# Reading a Nanobody Interface, One Mutation at a Time

The target is a DUF7718 domain-containing protein from unclassified Ignavibacteria.

Target sequence: MIKKVIKIPLDKDSRIIVVFQRERNEIANFVVVLETKLMDLEVKLEEWRQVLRFDSAHGYPHMDKMDKHGNKTEVIKFDYLTNKEALTISIDLIKNNYKDFVKSFLRNNGD

Starting nanobody, the first template, numbered sequentially along the chain: QVQLQESGGGLVQPGGSLRLSCAASGTIYKLALSGWYRQAPGKERELVASILRRGLLKYAESVEGRFTISRDNVKNTLYLQMNSLKPEDTAMYYCRDVVGSSWGQGTQVTVSS

Predicted complex (target, then binder):
């Protein structure tokens, strides 16, 4: 079983982290995370925060959207996709839409 | 945030055709992984068709060969062409934008003799 980790920079404050394991020509599991850099006001340090996460936990592909407080705001099932399809498509979706995802993540509750 | 408006539903006889439209307020590219879902009374909302990316489409088995999903990037519109309609296709049809976390309000399709 081969584990792969890939970091894909999008801009100075946003990146994709891709982790997957291959088994017998199949994608056994995967995680694709959009991260954005935020200042943590309590400790005065920048840190990478998860904006959304695609993964294969629970036996099917799904996407979790987060808010800036770390709470899941939405879970979307993609149980009609294979892991291979979901891995590839999630990277493309994020590359083309990450600014909107980050904007929604920062907006929170209309604040 | 993307706003979605479905249209094109109605009453049709078995074997008939309808074309559903979903107008989006943003660019249609923001409708990636978006698609058409339907919900019959007493049932859960189910996928009908989705555009996964350019050139890659998914259809529910029950509609494959009869329904065609497409989009028009100039009009910011997602379409569902429904042919050879059956009574089992009766449902409220919704479009969804994964990026903006939006559903449309739905358009009713009724297939009845």
């Amino acid at each position: 079983m081969i584990k792969k980790v890939i970091k894909i920079p999008l801009d100075k404050d946003s990146r994709i982290i891709v982790v997957f394991q291959r088994e017998r020509n199949e994608i056994a599991n995967f995680v694709v995370v959009l991260e954005t850099k935020l200042m943590d006001l309590e400790v005065k340090l920048e840190e990478w925060r998860q904006v959304l996460r695609f993964d294969s936990a629970h036996g099917y592909p799904h996407m979790d959207k987060m808010d800036k407080h770390g709470n899941k705001t939405e879970v979307i099932k993609f149980d009609y996709l294979t892991n291979k399809e979901a891995l590839t498509i999630s990277i493309d979706l994020i590359k083309n839409n990450y600014k909107d995802f980050v904007k929604s993540f920062l907006r929170n509750n209309g604040d | 945030q993307v706003q979605l408006q479905e249209s094109g539903g109605g009453l049709v006889q078995p074997g008939g055709s309808l074309r559903l439209s979903c107008a989006a307020s943003g660019t249609i590219y923001k409708l990636a992984l978006s698609g058409w879902y339907r919900q019959a009374p007493g049932k859960e909302r189910e996928l009908v068709a989705s555009i996964l990316r350019r050139g890659l489409l998914k259809y529910a088995e029950s509609v494959e060969g009869r329904f065609t999903i497409s989009r028009d990037n100039v009009k910011n519109t997602l379409y569902l062409q429904m042919n050879s309609l059956k009574p089992e296709d009766t449902a409220m049809y919704y479009c969804r934008d994964v990026v903006g976390s939006s559903w449309g309000q739905g358009t009713q399709v009724t297939v009845s003799s």

Every structure and every effect on binding described here is computed by a prediction model, not measured, and real binding may differ.

## 1. V98F

Will the target be bound less tightly after V98F, a mutation in CDR3 of the binder?

Prediction: Yes, less tightly. The template, meaning the best design so far, keeps V98. That valine packs against the target's M63 and F78, while its backbone hydrogen-bonds to the target's K65. The model finds no position it trusts for F98. A likely reason is size: the bulkier aromatic ring may not fit where valine does.

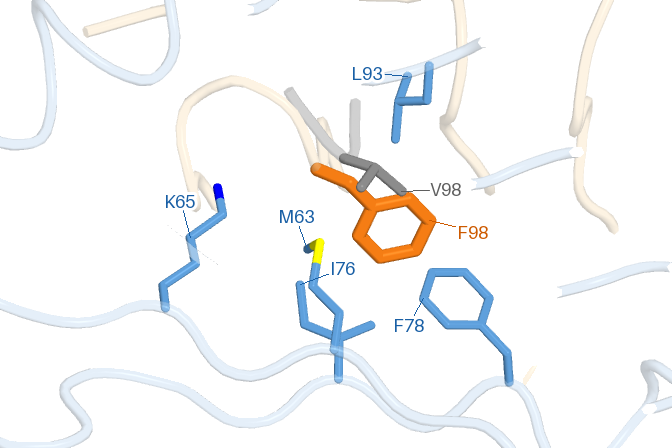
V98F in the binder, with the old side chain gray, the new one orange, and target residues M63, K65, I76, F78 and L93 blue. The close-ups each come from a single predicted structure, whose polar contacts are dashed; the text counts only contacts that most of the models share.

## 2. G100E

Is the G100E variant, changed near the end of CDR3, a stronger binder than the template?

Prediction: No, the two are about equivalent, and the template stays as it is. G100 only grazes the target's K65, and E100 does no more. Opposite charges attract, so a glutamate near a lysine looks promising, but no salt bridge appears in the model. That may be why little changes.

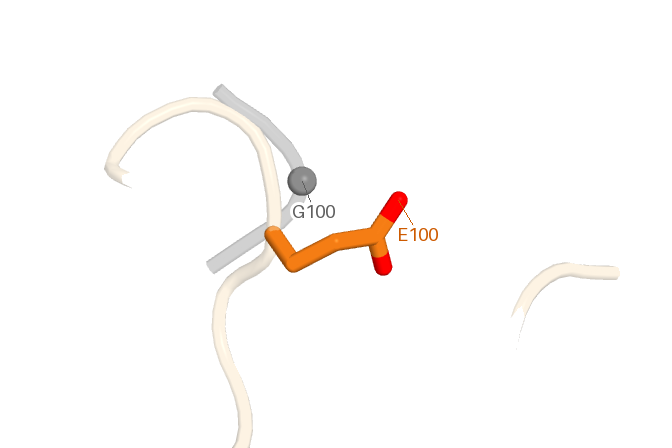
G100E in the binder, with no target residue close enough to be drawn.

## 3. L33I

Determine whether the L33I variant, mutated in CDR1, exceeds, retains or falls short of the template's binding.

Prediction: It exceeds it, and I33 is carried forward. L33 packs on the target's F78 and I89, whereas I33 packs on L93. Elsewhere, the binder's S50 gains a hydrogen bond and packing to Y80, and L56 gains packing on I89, while V99 loses its contact with N97. Both side chains at 33 are greasy and similar in size, so the benefit may come from these small resettlements around it.

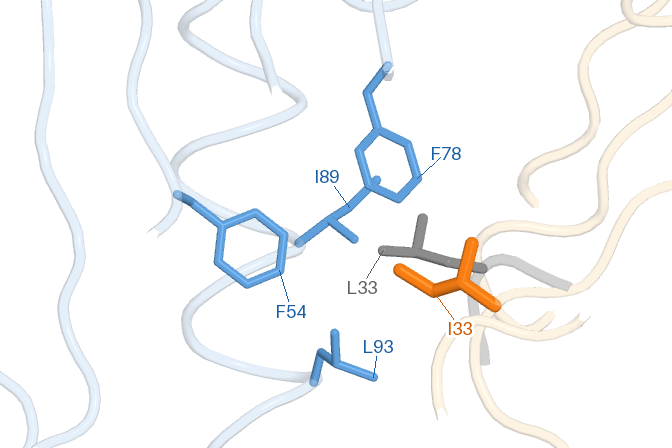
L33I in the binder, with target residues F54, F78, I89 and L93.

## 4. S101K

Would you expect S101K, in CDR3, to loosen this binder's hold on the target?

Prediction: Yes, it loosens it by a large margin, so S101 stays. In the template, S101 lies at the edge of contact with the target's E74. A lysine could in principle pair with that glutamate, yet the model gives K101 no dependable placement. Perhaps the longer side chain is simply too big for a spot that suits serine.

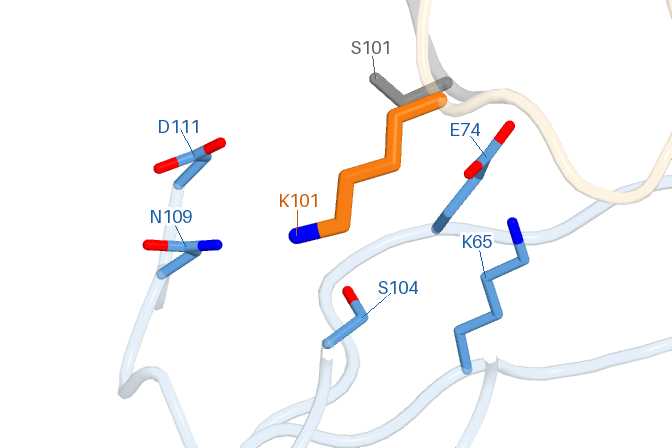
S101K in the binder, with target residues K65, E74, S104, N109 and D111.

## 5. K58R with G100S

How should the variant carrying K58R in CDR2 and G100S in CDR3 be ranked against the template in binding the target?

Prediction: Below the template, which is kept. K58 forms a salt bridge with the target's E85 and packs on Y80 and L81. R58 keeps the salt bridge, packs on E85 and adds a side-chain hydrogen bond to the backbone of Y80, but its packing on Y80 and L81 is gone. That lost packing may matter. Position 100 merely skims K65 and E74 either way. Because the mutations come together, neither can be blamed alone.

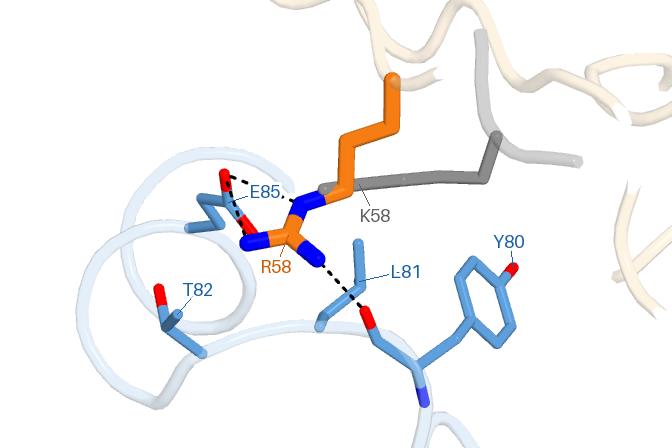
K58R in the binder, with target residues Y80, L81, T82 and E85.

## 6. K58M

Does K58M, in CDR2, strengthen how the binder holds onto the target?

Prediction: No, binding gets much weaker, and K58 remains. The lysine's salt bridge to the target's E85 and its packing on Y80 and L81 give way to a methionine that the model cannot place reliably. Methionine is uncharged, so it cannot form a salt bridge with E85, which probably explains at least part of the loss.

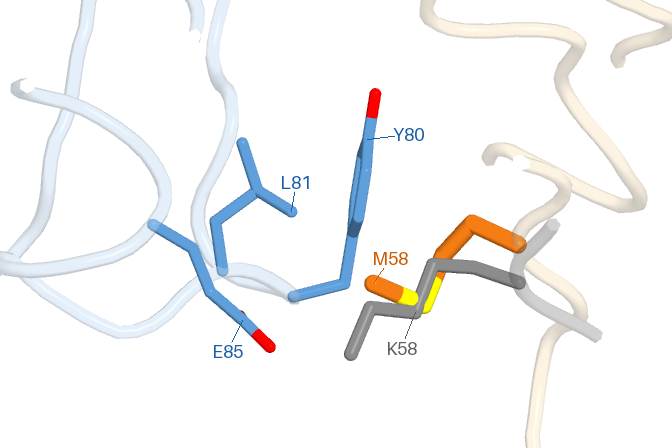
K58M in the binder, with target residues Y80, L81 and E85.

## 7. I33F with K58G

Will the target be bound less tightly after I33F in CDR1 and K58G in CDR2?

Prediction: Yes, far less tightly, so the template is unchanged. I33 packs on the target's L93, and K58 pairs with E85 while packing on Y80 and L81. Neither F33 nor G58 receives a trustworthy position. Glycine has no side chain with which to replace lysine's contacts, a plausible contributor, but the pairing hides how much each mutation costs.

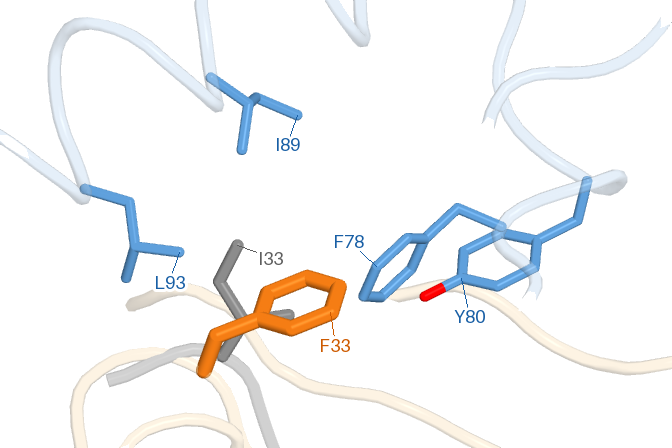
I33F in the binder, with target residues F78, Y80, I89 and L93.

## 8. S50R with L56A

Is the variant with S50R and L56A, both in CDR2, a stronger binder than the template?

Prediction: No, it is much weaker and is not adopted. S50 hydrogen-bonds to the target's Y80 and packs on it, while L56 packs on I89. Both replacements are left without a clear pose. Arginine is far larger than serine, and alanine offers less greasy surface than leucine. Either change could hurt, and this candidate cannot separate them.

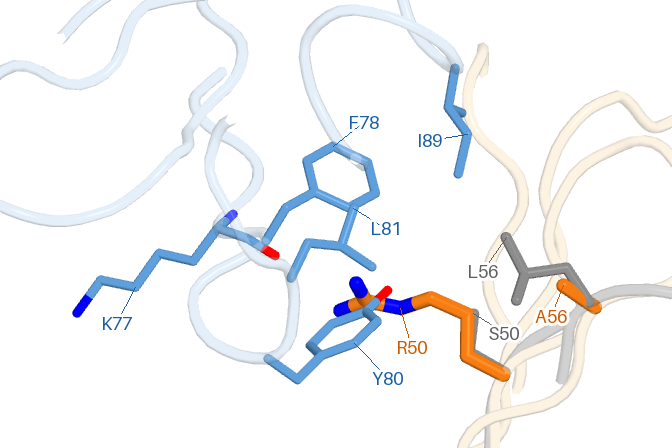
S50R and L56A laid onto the earlier design's pose, with target residues K77, F78, Y80, L81 and I89.

## 9. I33F with V98D

Determine whether the variant with I33F in CDR1 and V98D in CDR3 exceeds, retains or falls short of the template's binding.

Prediction: It falls short of it, and the template stands. V98 packs on the target's I76, F78 and L93, with a backbone hydrogen bond to K65; I33 also packs on L93. The model is unsure where both new side chains go. Aspartate's negative charge is a poor match for greasy surroundings, which may contribute, although I33F could share the blame.

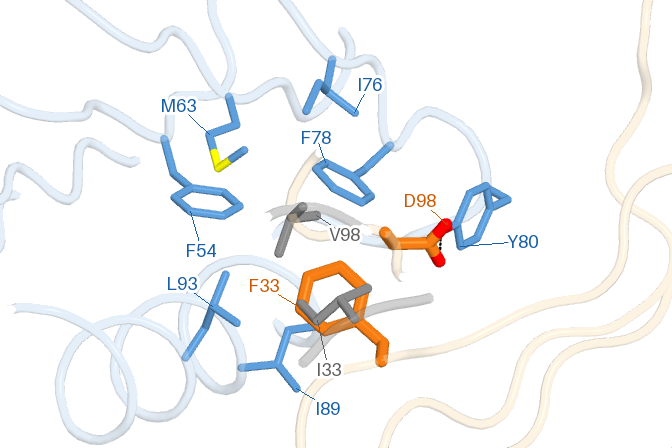
V98D and I33F in the binder, with target residues F54, M63, I76, F78, Y80, I89 and L93.

## 10. L56F

Would you expect L56F, in CDR2, to loosen this binder's hold on the target?

Prediction: No, it tightens it, and F56 joins the template. L56 packs on the target's I89; F56 packs on both I89 and E85. The larger aromatic side chain probably covers more of the target while staying greasy where it meets the isoleucine.

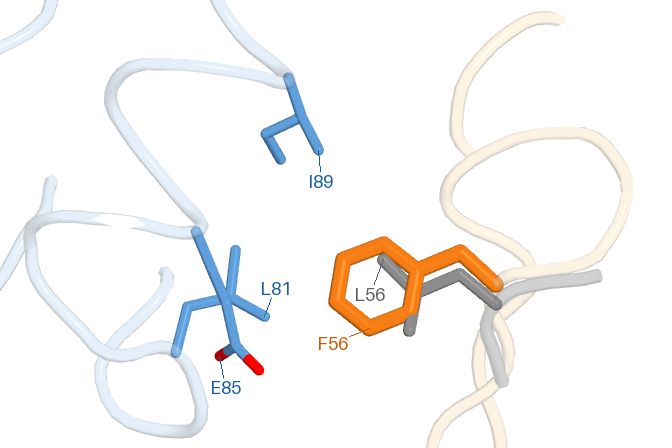
L56F in the binder, with target residues L81, E85 and I89.

## 11. A32G with R96L

How should the variant with A32G in CDR1 and R96L in CDR3 be ranked against the template in binding the target?

Prediction: Above the template, so both mutations are carried forward. R96 forms a salt bridge with the target's E74, which L96 replaces with packing on I76. Position 32 skims L93 and N97 before and after. S101 gains packing on K65, while V98 loses its backbone hydrogen bond to K65 and its packing on L93. Leucine's greasy match to I76 may outweigh the lost charge pair, but the credit belongs to the two mutations jointly.

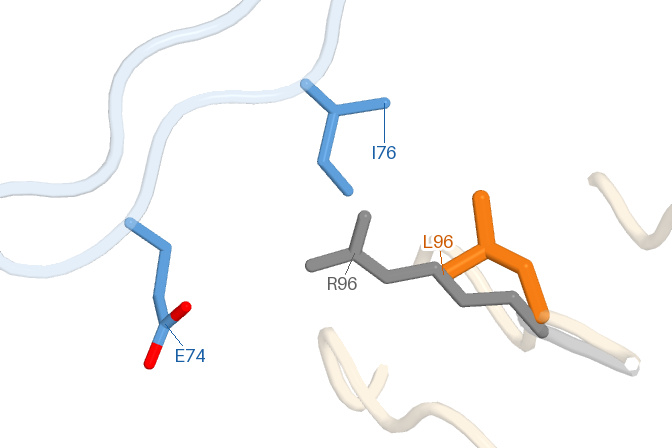
R96L in the binder, with target residues E74 and I76.

## 12. G32N with F56Y

Does combining G32N in CDR1 with F56Y in CDR2 strengthen how the binder holds onto the target?

Prediction: No, binding gets weaker, and G32 and F56 stay. F56 packs on the target's E85 and I89, but Y56 holds no lasting contact. N32 grazes N96 as well as the L93 and N97 that G32 already skims. Tyrosine's added hydroxyl makes it more polar, perhaps less suited to I89, though G32N may also play a part.

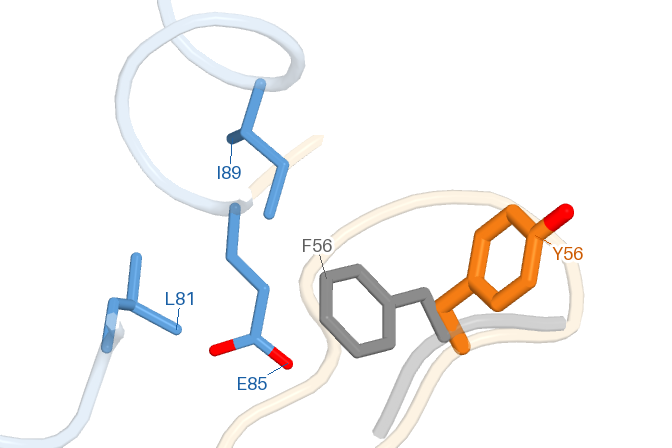
F56Y in the binder, with target residues L81, E85 and I89.

## 13. Y29W

Will the target be bound less tightly after Y29W, in CDR1?

Prediction: No, about equally tightly, and the template keeps Y29. Neither the tyrosine nor the tryptophan maintains a stable contact with the target in these models. Swapping one large aromatic for another at such a loose position would plausibly change little.

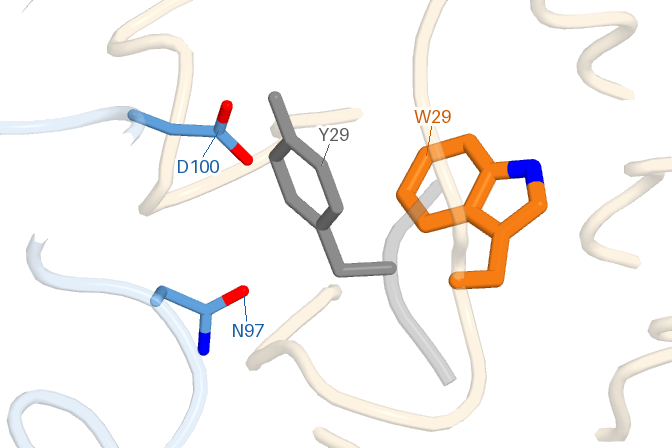
Y29W in the binder, with target residues N97 and D100.

## 14. K30E with G100S

Is the variant with K30E in CDR1 and G100S in CDR3 a stronger binder than the template?

Prediction: Yes, stronger, and both mutations enter the template. The contacts do not explain why. Neither K30 nor E30 holds a steady contact with the target, and position 100 just brushes K65 whether it is glycine or serine. The gain belongs to the pair, with its source unresolved.

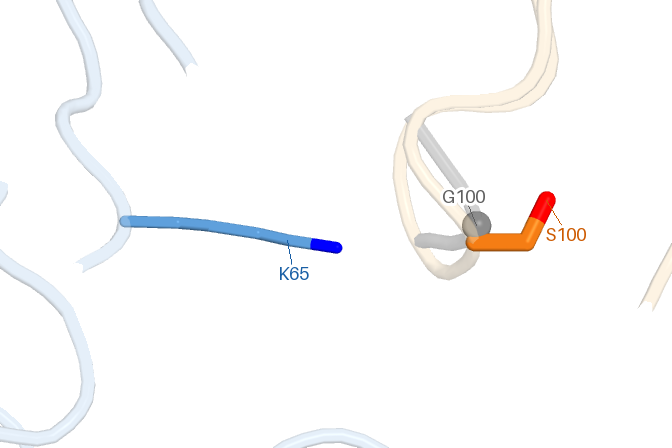
G100S in the binder, with target residue K65.

## 15. G32S

Determine whether the G32S variant, mutated in CDR1, exceeds, retains or falls short of the template's binding.

Prediction: It roughly retains it, and G32 stays. G32 touches the target's L93 and N97 only lightly; S32 touches just L93, again lightly. Nearby, Y29 loses its packing on D100. Serine is small too, so a modest effect is unsurprising.

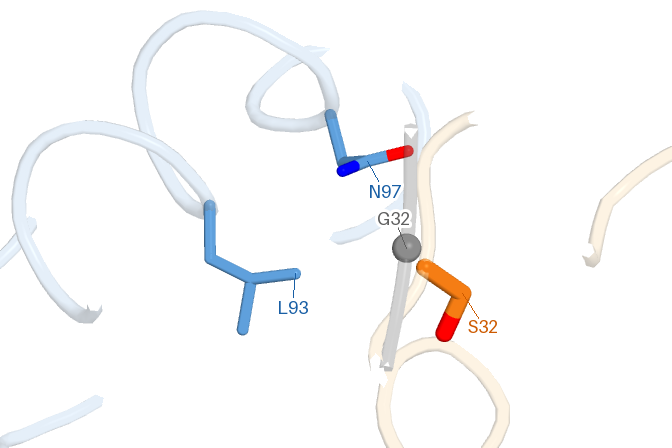
G32S in the binder, with target residues L93 and N97.

## 16. L31N

Would you expect L31N, in CDR1, to loosen this binder's hold on the target?

Prediction: No, the hold is about unchanged, and the template keeps L31. Both L31 and N31 pack on the target's N96, and both hydrogen-bond to N97 through the backbone. Since that bond does not come from the side chain, it can survive the swap, which may be why the mutation is tolerated.

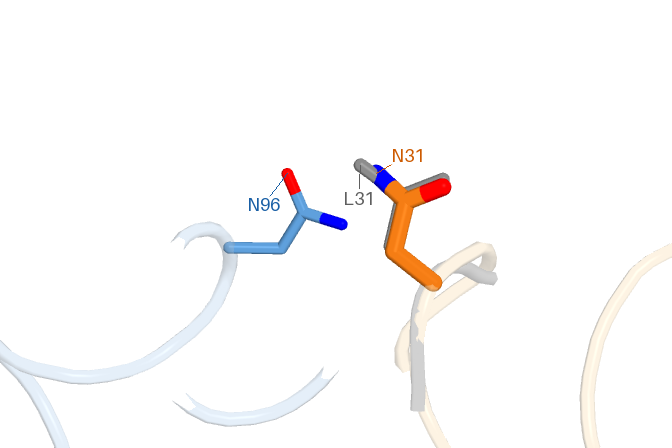
L31N in the binder, with target residue N96.

## 17. Y29I with G32S

How should the variant with Y29I and G32S, both in CDR1, be ranked against the template in binding the target?

Prediction: About level with the template, which is retained. Y29 packs on the target's D100, a contact I29 does not keep. S32 brushes L93, where G32 brushes both L93 and N97. V99 gains packing on L93 as L31 loses its packing on N96. These modest gains and losses may roughly offset each other.

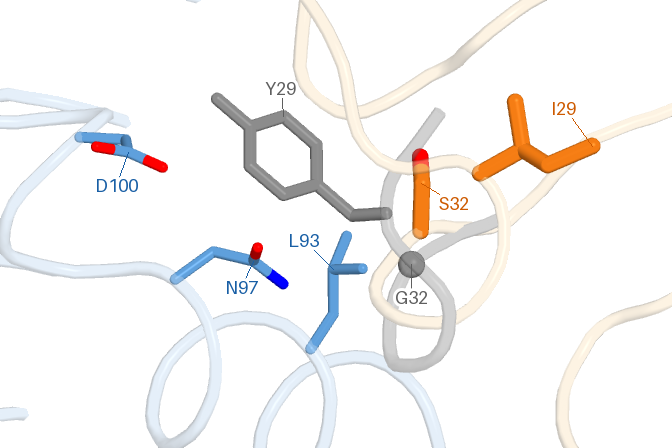
Y29I and G32S in the binder, with target residues L93, N97 and D100.

## 18. S101H

Does S101H, in CDR3, strengthen how the binder holds onto the target?

Prediction: No, binding gets far weaker, and S101 stays. S101 hydrogen-bonds to the target's K65 and packs on E74; H101 packs on I76 instead. E30 gains a backbone hydrogen bond to N97, but L31 loses both its own backbone bond to N97 and its packing on N96, and I33 loses F78. Histidine's greater bulk may disturb the fit beyond its own position.

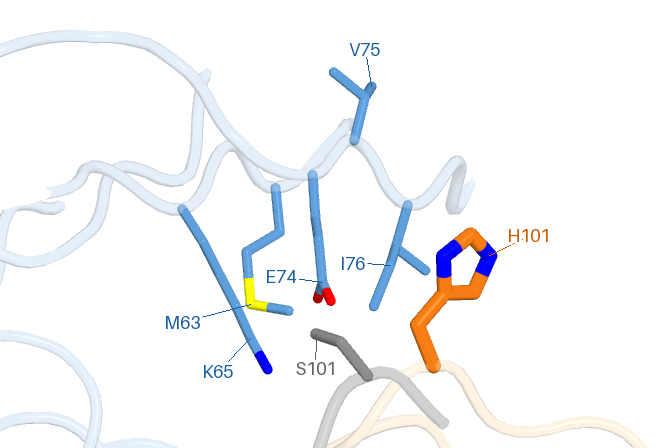
S101H in the binder, with target residues M63, K65, E74, V75 and I76.

## The final design

The best design overall is the template reached with K30E and G100S. It combines K30E, A32G, L33I, L56F, R96L and G100S, and is predicted to bind far better than the starting nanobody.

Final sequence: QVQLQESGGGLVQPGGSLRLSCAASGTIYELGISGWYRQAPGKERELVASILRRGFLKYAESVEGRFTISRDNVKNTLYLQMNSLKPEDTAMYYCLDVVSSSWGQGTQVTVSS

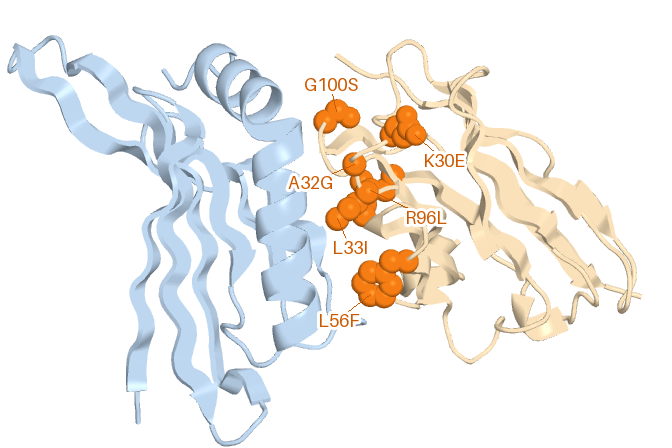
The whole final complex, with the target pale blue, the binder pale orange, and the side chains that differ from the start shown as orange spheres.

## What this target wants from a binder

The predictions favor a greasy center edged with a few well-placed polar contacts. In the final model, I33, L52, F56, L96 and V98 of the binder cover a target patch that includes M63, I76, F78, L81, I89 and L93. Position 33 favors isoleucine over leucine; phenylalanine there appears only in losing pairs, so its own effect is uncertain. Position 56 favors a large, greasy aromatic. Alanine and tyrosine both fall behind there, though each is tested alongside another mutation.

Position 98 favors compact, greasy valine: phenylalanine does worse alone, and aspartate does worse in a pair. Leucine at 96 looks useful beside I76, but its benefit is never separated from A32G.

At the polar edge, K58 is the clearest requirement. It pairs with the target's E85 and packs on Y80 and L81. Methionine is much worse alone, while arginine and glycine lose in combinations. Position 101 favors small, polar serine near K65 and E74, and both lysine and histidine are strongly disfavored. S50 contacts Y80 and is best left small, a tentative lesson because S50R is tried only with L56A.

Positions 29, 31 and 32 look more forgiving, since several single swaps there change little. K30E and G100S help as a pair for reasons the contacts do not reveal. Overall, the predictions favor keeping K58 and S101, filling the greasy patch with side chains of fitting size, and avoiding bulk at 98 and 101 or charge at 98.